The target is the siderophore-iron reductase FhuF from Pseudomonadales.

Target sequence: MLSRVYTGPLEGIAPVRVPVPTDCETLCASDLLDPQTLTSLLNRFGGSYPGGDRRAVASLWSKWHLSNVLAHGLAANLLLERELPLALEETRIELSPEGYTVGLCLQNEGILLTSGNAQQRFERIIDRHLEPLIRALSDWSGAAPRVFWSNAGNYFEYFAQALQTHPLALAHTNAPALEILETRVLANGKRNPLYKPVRYQPMANGAQRVRQLCCLRYLLPTVQYCENCPLTCLKSNKKPASH

Starting nanobody, numbered sequentially along its chain: QVQLVESGGGLVQAGGSLRLSCAASGRTSSIYASGWFRQAQGKEREFVATINELLEISYYTNSVKGRFTISRDDATNTVYLQMNSLKPEDTAIYYCAADVKFYLKPVTGPEEFDYWGQGTQVTVSS

Structure prediction before any mutation:
């Protein structure tokens, strides 16, 4: 059922695993809200970047994790009309030896989405996975929550666009995701943290996709700017240290 | 559908630097992973560096960490390998590779890449 989404551009993505495997290290994602567990994991991951800024370590870790959650969550949601069990307490993550997310392990293959607006469609991912995790990462690192929301928005937009080219996609398959990205104020009156995470700038041979906010990876030893970093993607007078 | 052409190889003294380039043409908007592999005489092709376009994360084999840097210029569809502090053991044919699949993990196996360049020789003399 879910195997149908791991074709074409998604062929390189390891499918979610059901049931939880016994041949690799896993962690319940809600345990990341425990400060001792999060510290142990992020110190382990940061071991690959000695002397690295805690804000950048957390941001880079979140790129592995959020891309995984959003790849699987959006694929099922948009291509199959299925809501995966992606609340933090419903999700186990498969860990690399270095402590970053390499896969997801779920209790089941989710349920069919019922009729609902775009916000309701992604509520489990956004409100019950991303928001509490981003708060924990921000508290641990001292980075503003918007750094992590920008990472999430980058992948949300990237997969929303990529999935429209999937063999299972129909006309307007990605429309609910695009609606989220274009909604400035949510139904509850709060500003949408996923609003317009990127822009597309004209270039000589097409358009360049540029993030609105830097991911901070340039603060790590021996790491250069992101490919779509706002600090470098134009003829830049901006300085790296502005974040 | 994707063609890759390497350049920038040559002979260099130990401790020197070289910059390899890999120009991509064809359906380049579908490239989601790029990398450099090398093959020394009598050895199997080995991973050197890869860049994941989706995650914007670079990954390096241990023997080149801190000395080599992979980068990409989207405007020219070119991937670079900056090689500093070169050692005689870096002598090999260097191959550019690309792939059109999304990856959420480091991609280090040559079997994962569908498109390859012709190779460029790098020779580091002592």
């Amino acid at each position: 059922m879910l195997s149908r989404v791991y074709t074409g551009p998604l062929e390189g993505i390891a499918p979610v695993r059901v049931p939880v495997p016994t041949d690799c290290e896993t962690l319940c994602a809600s345990d990341l809200l425990d400060p001792q567990t999060l510290t142990s994991l992020l110190n382990r991951f940061g071991g690959s970047y000695p002397g690295g800024d805690r804000r950048a370590v957390a941001s880079l870790w979140s790129k592995w994790h959020l891309s995984n959650v959003l790849a699987h969550g959006l694929a099922a949601n948009l291509l199959l009309e299925r809501e995966l069990p992606l609340a933090l307490e419903e999700t186990r993550i498969e860990l690399s030896p270095e402590g970053y997310t390499v896969g997801l392990c779920l209790q089941n293959e989710g349920i069919l989405l019922t009729s609902g607006n775009a916000q309701q469609r992604f509520e489990r991912i956004i409100d019950r996975h991303l928001e509490p995790l981003i708060r924990a990462l921000s508290d641990w690192s001292g980075a503003a929550p918007r750094v992590f929301w920008s990472n999430a928005g980058n992948y949300f937009e990237y997969f929303a666009q990529a999935l429209q080219t999937h063999p299972l996609a129909l006309a307007h398959t990605n429309a609910p995701a695009l609606e989220i990205l274009e909604t400035r104020v949510l139904a509850n009156g709060k500003r949408n943290p996923l609003y317009k995470p990127v822009r597309y700038q004209p270039m000589a041979n097409g358009a360049q996709r540029v993030r609105q906010l830097c991911c901070l990876r340039y603060l790590l030893p021996t790491v250069q700017y992101c490919e779509n970093c706002p600090l470098t993607c134009l003829k830049s007078n901006k300085k790296p240290a502005s974040h | 559908q994707v063609q890759l052409v390497e350049s920038g190889g040559g002979l260099v003294q130990a401790g020197g630097s070289l910059r390899l380039s890999c120009a991509a043409s064809g359906r380049t908007s579908s490239i989601y992973a790029s990398g450099w592999f090398r093959q020394a005489q009598g050895k199997e092709r080995e991973f050197v560096a890869t860049i994941n376009e989706l995650l914007e994360i670079s990954y390096y084999t241990n023997s080149v960490k801190g000395r080599f840097t992979i980068s990409r210029d989207d405007a020219t569809n070119t991937v670079y390998l900056q090689m500093n502090s070169l050692k005689p053991e870096d002598t090999a044919i260097y191959y550019c590779a690309a792939d059109v699949k999304f990856y959420l993990k480091p991609v280090t196996g040559p079997e994962e890449f569908d498109y390859w360049g012709q190779g460029t020789q790098v020779t580091v003399s002592s």

Every structure and every effect on binding described here comes from computation, not from experiment.

## Candidate 1: position 102

We change F to I at position 102, in the binder's CDR3. The phenylalanine lies against target P9, L10, I13, Y158, F159 and A162, with a backbone hydrogen bond to P9. Would this variant bind less well than the starting design?

No, it is predicted to bind better, and it becomes the running best. Isoleucine keeps target P9, I13, Y158 and F159, and binder E56 gains a hydrogen bond to the backbone of target E227. A smaller hydrophobic side chain may fit this patch more comfortably.

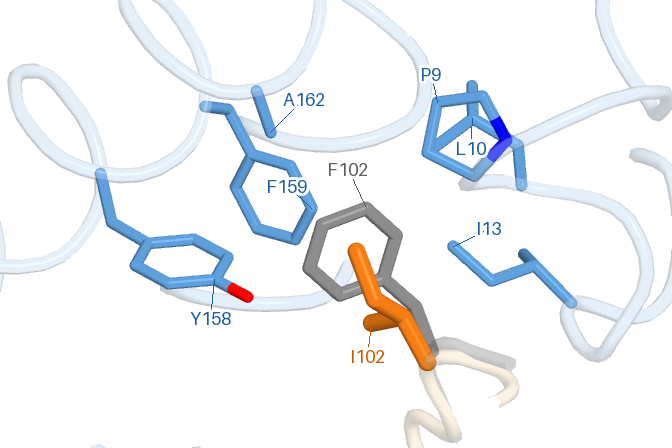
F to I at position 102, with the old side chain gray, the new one orange, and target residues including P9, I13, Y158 and F159 blue. Here and below, any dashes link polar atoms that lie close in one sampled model; some don't hold up in repeat predictions, and the text doesn't count them.

## Candidate 2: position 101

Binder K101 rests against target E11 and G12. Does K to G at position 101 strengthen or weaken the complex?

It weakens the modelled complex greatly, so lysine stays. The binder can no longer be placed reliably. Glycine may both remove a useful contact and make CDR3 too flexible.

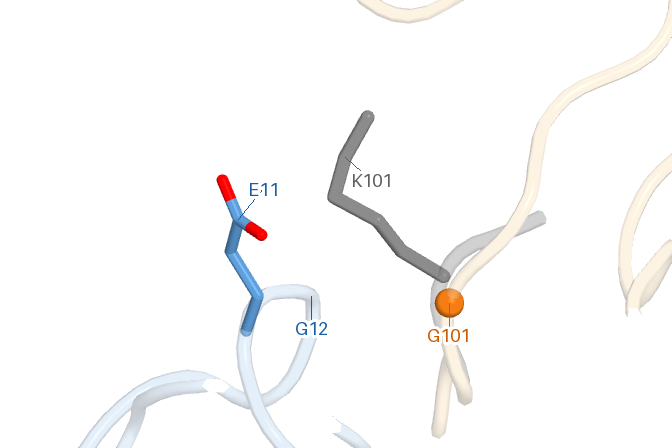
K to G at position 101, beside target E11 and G12.

## Candidate 3: position 54

In CDR2, binder L54 meets the rings of target Y155, Y158 and F159. Should we expect L to I at position 54 to leave binding intact, or alter it?

Predicted binding is left intact, and we keep the running best. Isoleucine reaches the same rings, which seem to accept either branching pattern.

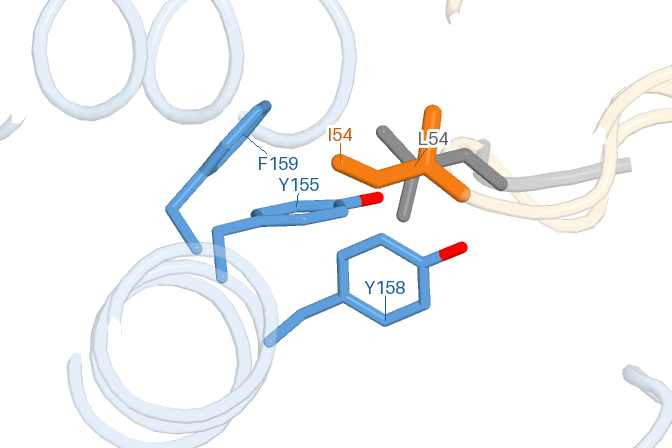
L to I at position 54, with target Y155, Y158 and F159.

## Candidate 4: positions 59 and 104

Take Y to N at position 59 with L to R at position 104. Binder Y59 hydrogen-bonds to target E98, while L104 touches target I13, S67, N68 and A71, its backbone bonding to N68. Does the pair weaken the interaction?

Yes, the predicted loss is large, and both changes are dropped. No trustworthy arrangement emerges. Burying a charge at the leucine's uncharged site is a plausible cause, though losing the tyrosine may also matter.

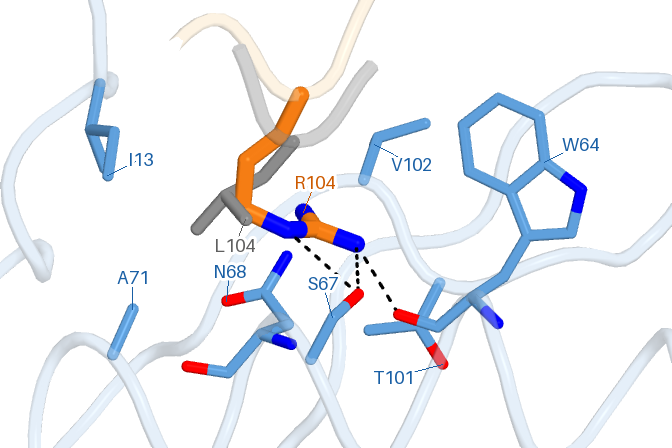
L to R at position 104, among target residues including I13, S67, N68 and A71.

## Candidate 5: positions 54 and 106

Binder L54 sits against target Y155, Y158 and F159, and binder P106 against target W64 and Y100. Would L to W at position 54 with P to N at position 106 help or hurt?

They hurt predicted binding, and neither is kept. Tryptophan gives up target Y155 and hydrogen-bonds to S67, while asparagine stays on target W64 and bonds to Y100. The new bonds may not repay the added bulk or the loss of proline's rigidity.

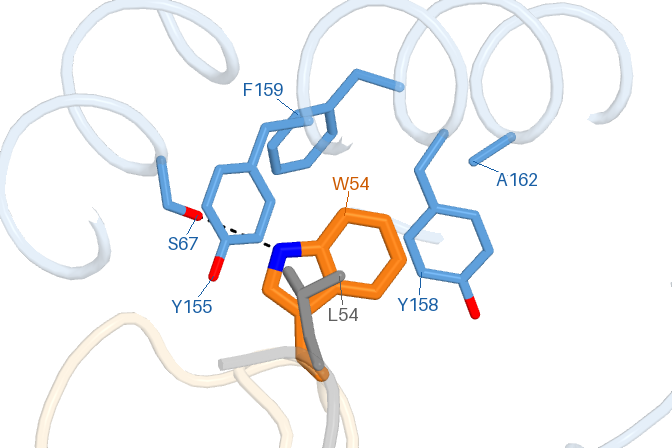
L to W at position 54, near target S67, Y155, Y158 and F159.

## Candidate 6: positions 53 and 102

Now try E to R at position 53 with I to L at position 102. Binder E53 is near the like charge of target E227, and I102 contacts target P9, I13, Y158 and F159. Which word suits this variant's binding: stronger or weaker?

Neither; it is computed to be about equal, and the running best stands. Arginine finds no lasting partner. Leucine keeps target Y158 and F159 and bonds backbone to backbone with I13. Removing the repulsion may be worth little, or the changes may offset each other.

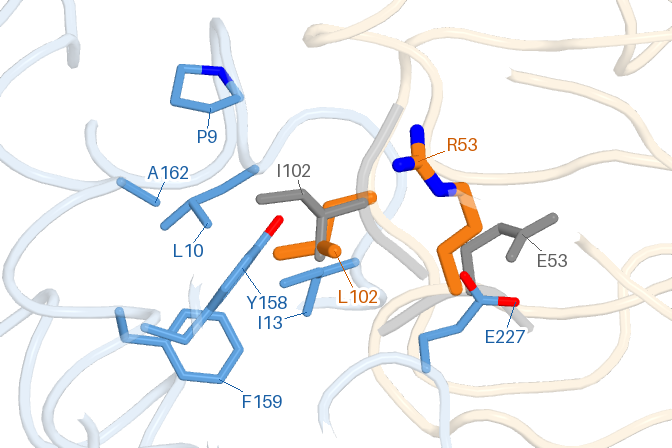
E to R at position 53 and I to L at position 102, with target I13, Y158, F159 and E227.

## Candidate 7: positions 104 and 105

Consider L to Y at position 104 with K to M at position 105. Binder L104 nestles among target I13, S67, N68 and A71, whereas K105 only grazes target W64. Would this variant bind less well than the running best?

Yes, far less well in the prediction, so it is set aside. There is no dependable structure to inspect. Tyrosine may be too large for the leucine's site, but we cannot exclude an effect of methionine.

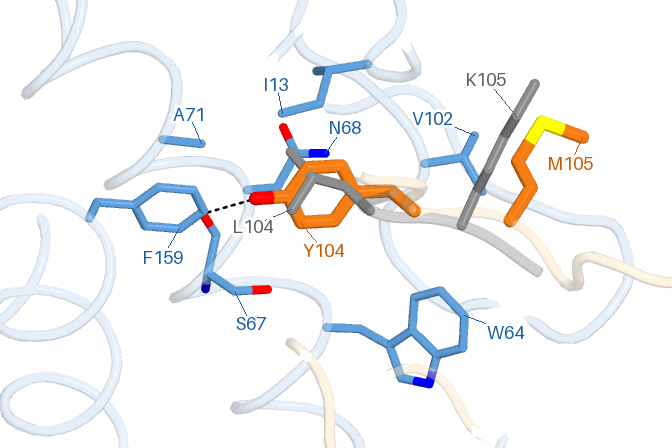
L to Y at position 104 and K to M at position 105, with target I13, W64, S67, N68 and A71.

## Candidate 8: position 32

In CDR1, binder Y32 leans on target Y158. Does Y to F at position 32 strengthen or weaken the complex?

It does neither in the model, and is not adopted. Phenylalanine holds the same contact, suggesting that the hydroxyl contributes little.

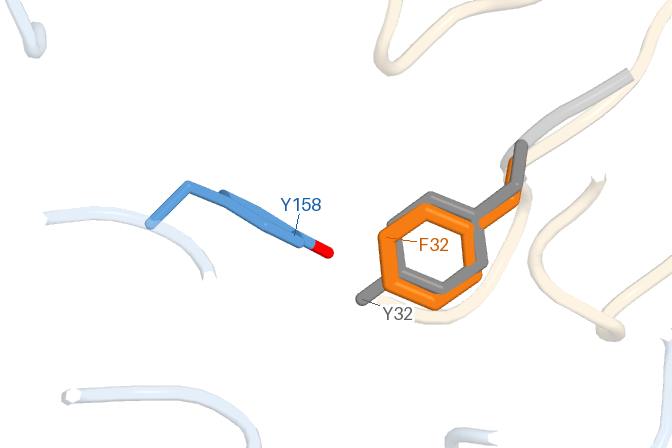
Y to F at position 32, beside target Y158.

## Candidate 9: positions 32 and 55

Here we pair Y to K at position 32 with L to I at position 55. Binder Y32 touches target Y158; L55 touches target W64 and Y155, and its backbone bonds to K63. Should we expect binding to stay intact, or to shift?

Predicted binding shifts greatly for the better, and both changes enter the running best. Lysine only brushes target Y158, while isoleucine lies against target K63 and W64 and makes a backbone bond to R217. Binder E53 and L54 gain hydrogen bonds to target Y158 and Y155 respectively, although binder E56 loses its salt bridge to target K63. CDR2 may settle into a better fit, but neither change can be credited alone.

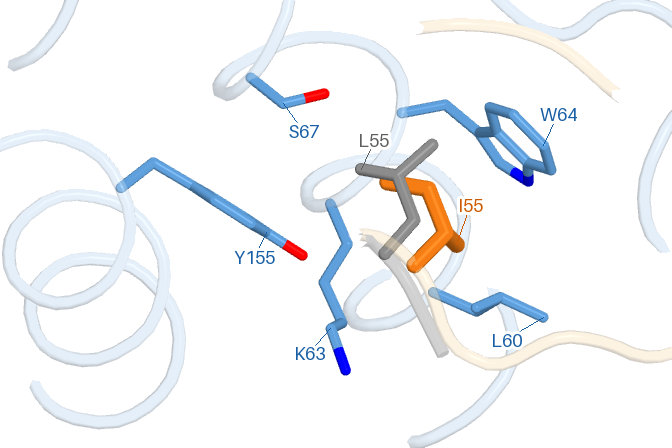
L to I at position 55, with target L60, K63, W64, S67 and Y155.

## Candidate 10: position 56

Binder E56 now forms a salt bridge and a backbone bond with target R217, touches C226 and E227, and bonds to the backbone of E227 despite their like charges. Does E to L at position 56 weaken the interaction?

No, the modelled interaction is essentially unaffected, and glutamate stays. Leucine retains the backbone bond to target R217 and the contact with C226 and E227. Lost attraction and relieved repulsion may roughly cancel.

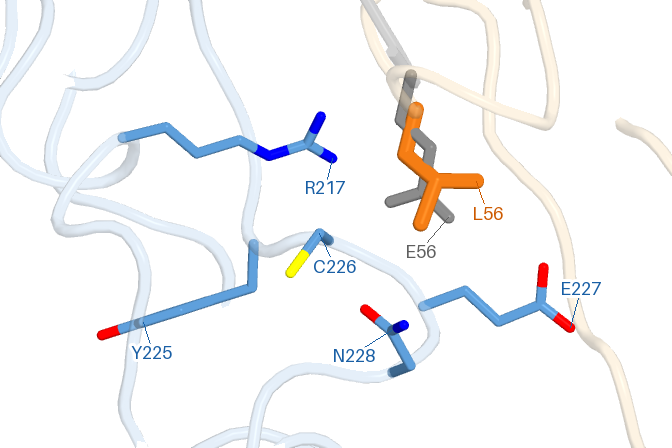
E to L at position 56, near target R217, C226 and E227.

## Candidate 11: position 54

Binder L54 contacts target S67, Y155, Y158 and F159, with a backbone bond to Y155. With L to F at position 54, is binding stronger or weaker?

Neither; it is predicted to be about equal, so leucine remains. Phenylalanine keeps the target's rings but not S67. As with isoleucine, covering the aromatic patch appears to be enough.

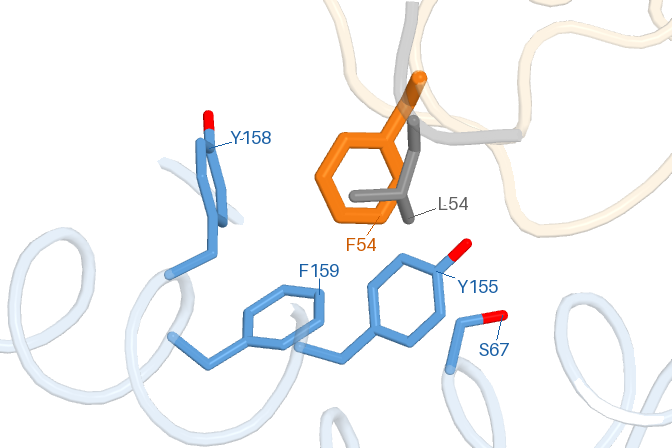
L to F at position 54, with target S67, Y155, Y158 and F159.

## Candidate 12: position 53

Binder E53 hydrogen-bonds to target Y158 while sitting near the negative charge of E227. Would E to L at position 53 make the nanobody bind less well than the running best?

No, it is expected to bind about as well, and we carry on without it. Leucine makes no persistent target contact, so this side chain probably adds little overall.

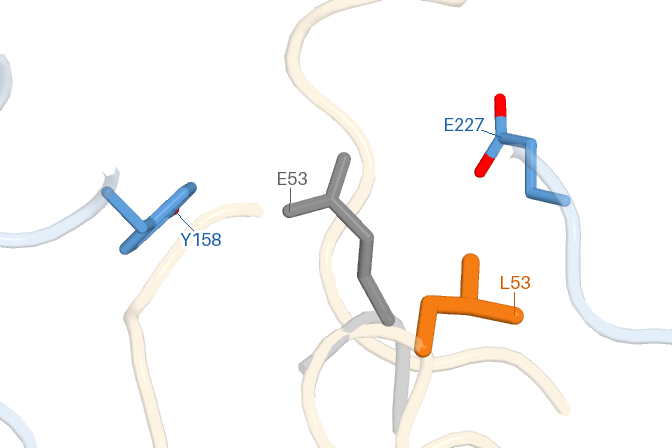
E to L at position 53, with target Y158 and E227.

## Candidate 13: position 102

In the running best, I102 touches target P9, Y158 and F159 and shares a backbone hydrogen bond with P9. Does I to P at position 102 strengthen or weaken the complex?

It weakens the predicted complex and is discarded. Proline touches target L10 and I13 instead, and the backbone bond is gone. Leaving the aromatic rings is a likely cost, since phenylalanine, isoleucine and leucine all reach them.

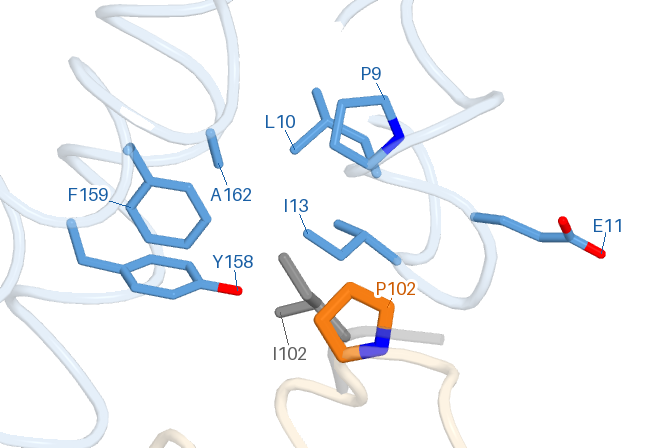
I to P at position 102, near target P9, L10, I13, Y158 and F159.

## Candidate 14: position 57

Binder I57 makes hydrophobic contact with target L60 and V223. Should we expect I to S at position 57 to leave binding intact, or alter it?

It alters computed binding for the better, giving a new running best. Serine hydrogen-bonds to target Y49 and touches W64. Nearby, binder N52 reaches target W64, and binder E56 regains its salt bridge to target K63. The small polar residue may supply a bond while letting its neighbours settle closer.

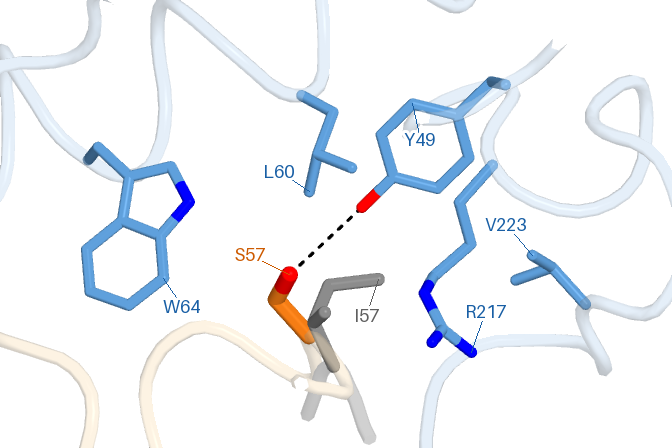
I to S at position 57, with target Y49, L60, W64 and V223.

## Candidate 15: position 52

Binder N52 rests on target W64. Does N to L at position 52 weaken the interaction?

No, the predicted interaction is much the same, and asparagine stays. Leucine also meets target W64, while binder S57 and Y59 lose their bonds to target Y49 and E98. A greasier contact may just balance those losses.

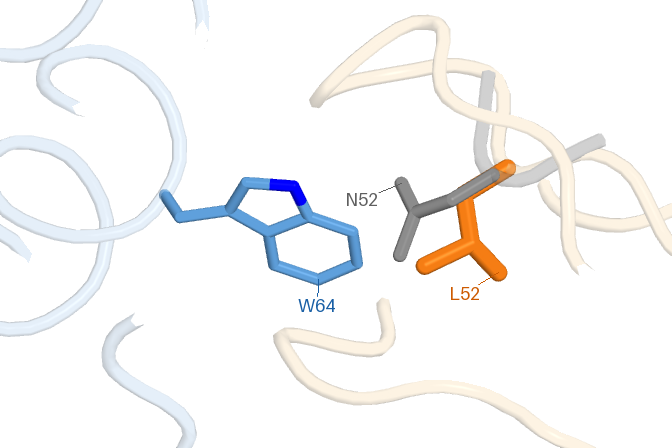
N to L at position 52, beside target W64.

## Candidate 16: positions 55 and 105

Binder I55 lies against target K63 and W64, its backbone bonded to K63, and binder K105 touches target V102. Would I to Y at position 55 with K to F at position 105 help or hurt?

They hurt modelled binding badly, and neither is kept. Tyrosine reaches target S67 and Y155 and adds hydrogen bonds, while phenylalanine merely skims target G12 and W64. The binder shifts, and its L54 loses the backbone bond to target Y155. One or both rings may force a poorer overall fit.

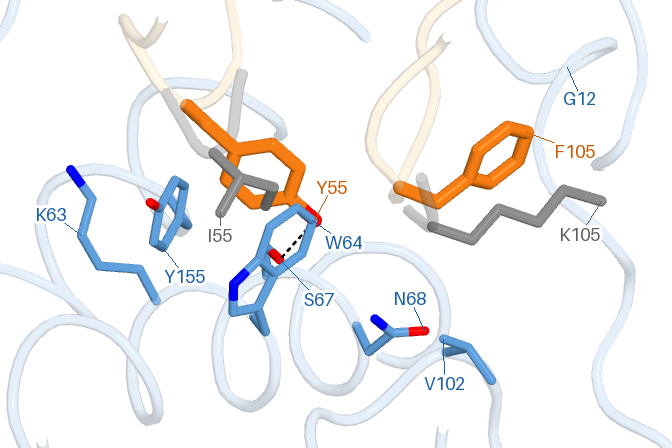
I to Y at position 55 and K to F at position 105, with target K63, W64, S67, V102 and Y155.

## Candidate 17: positions 52 and 101

Binder N52 touches target W64, and binder K101 touches target E11 and G12. With N to D at position 52 and K to R at position 101, is binding stronger or weaker?

Weaker, by prediction, so the running best holds. Arginine keeps the lysine's contacts, but aspartate leaves target W64, and binder S57 loses its bond to target Y49. A charge beside the tryptophan may unsettle CDR2, though the changes are not tested apart.

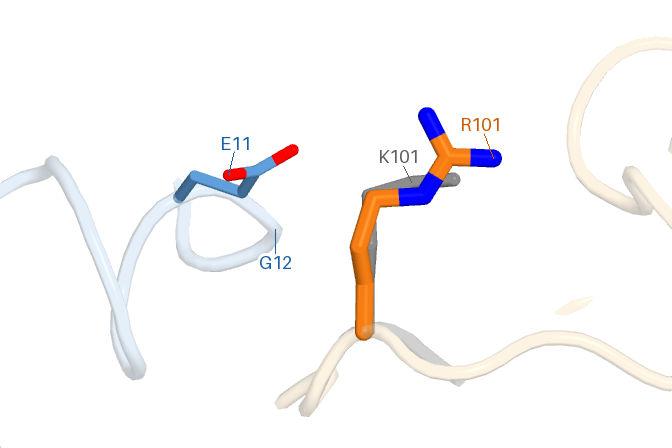
K to R at position 101, beside target E11 and G12.

## The resulting design

The overall best carries Y to K at position 32, L to I at position 55, I to S at position 57 and F to I at position 102. It is predicted to bind far better than the start, with a confidently modelled interface.

Final sequence: QVQLVESGGGLVQAGGSLRLSCAASGRTSSIKASGWFRQAQGKEREFVATINELIESSYYTNSVKGRFTISRDDATNTVYLQMNSLKPEDTAIYYCAADVKIYLKPVTGPEEFDYWGQGTQVTVSS

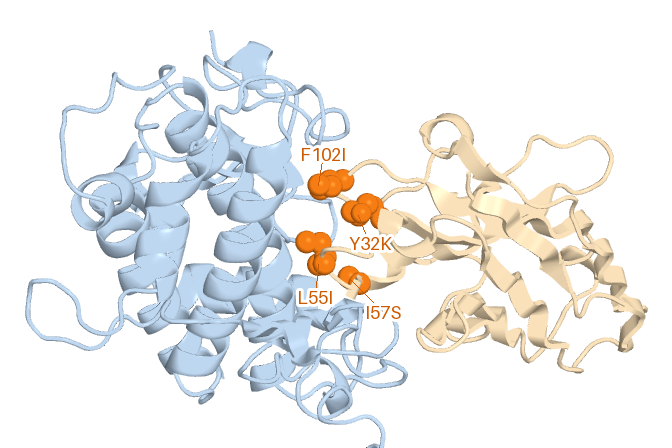
The whole final complex, with the target pale blue, the binder pale orange and the side chains that differ from the start as orange spheres.

What, then, does FhuF want? The predictions favor an interface carried by CDR2 and CDR3. Hydrophobic side chains at binder positions 54 and 102 cover target Y158 and F159: leucine, isoleucine or phenylalanine serves at 54, and isoleucine beats phenylalanine and proline at 102. Around target W64, they favor a small hydrogen-bonding serine at 57 and isoleucine at 55, the latter introduced only together with lysine at 32. Binder K101, L104 and P106 are best retained, while 53 and 56 can give up their charge.

The predictions argue against glycine at 101 and proline at 102. With less certainty, because each comes with a second change, they also disfavor arginine or tyrosine at 104, tryptophan at 54, tyrosine at 55 and aspartate at 52.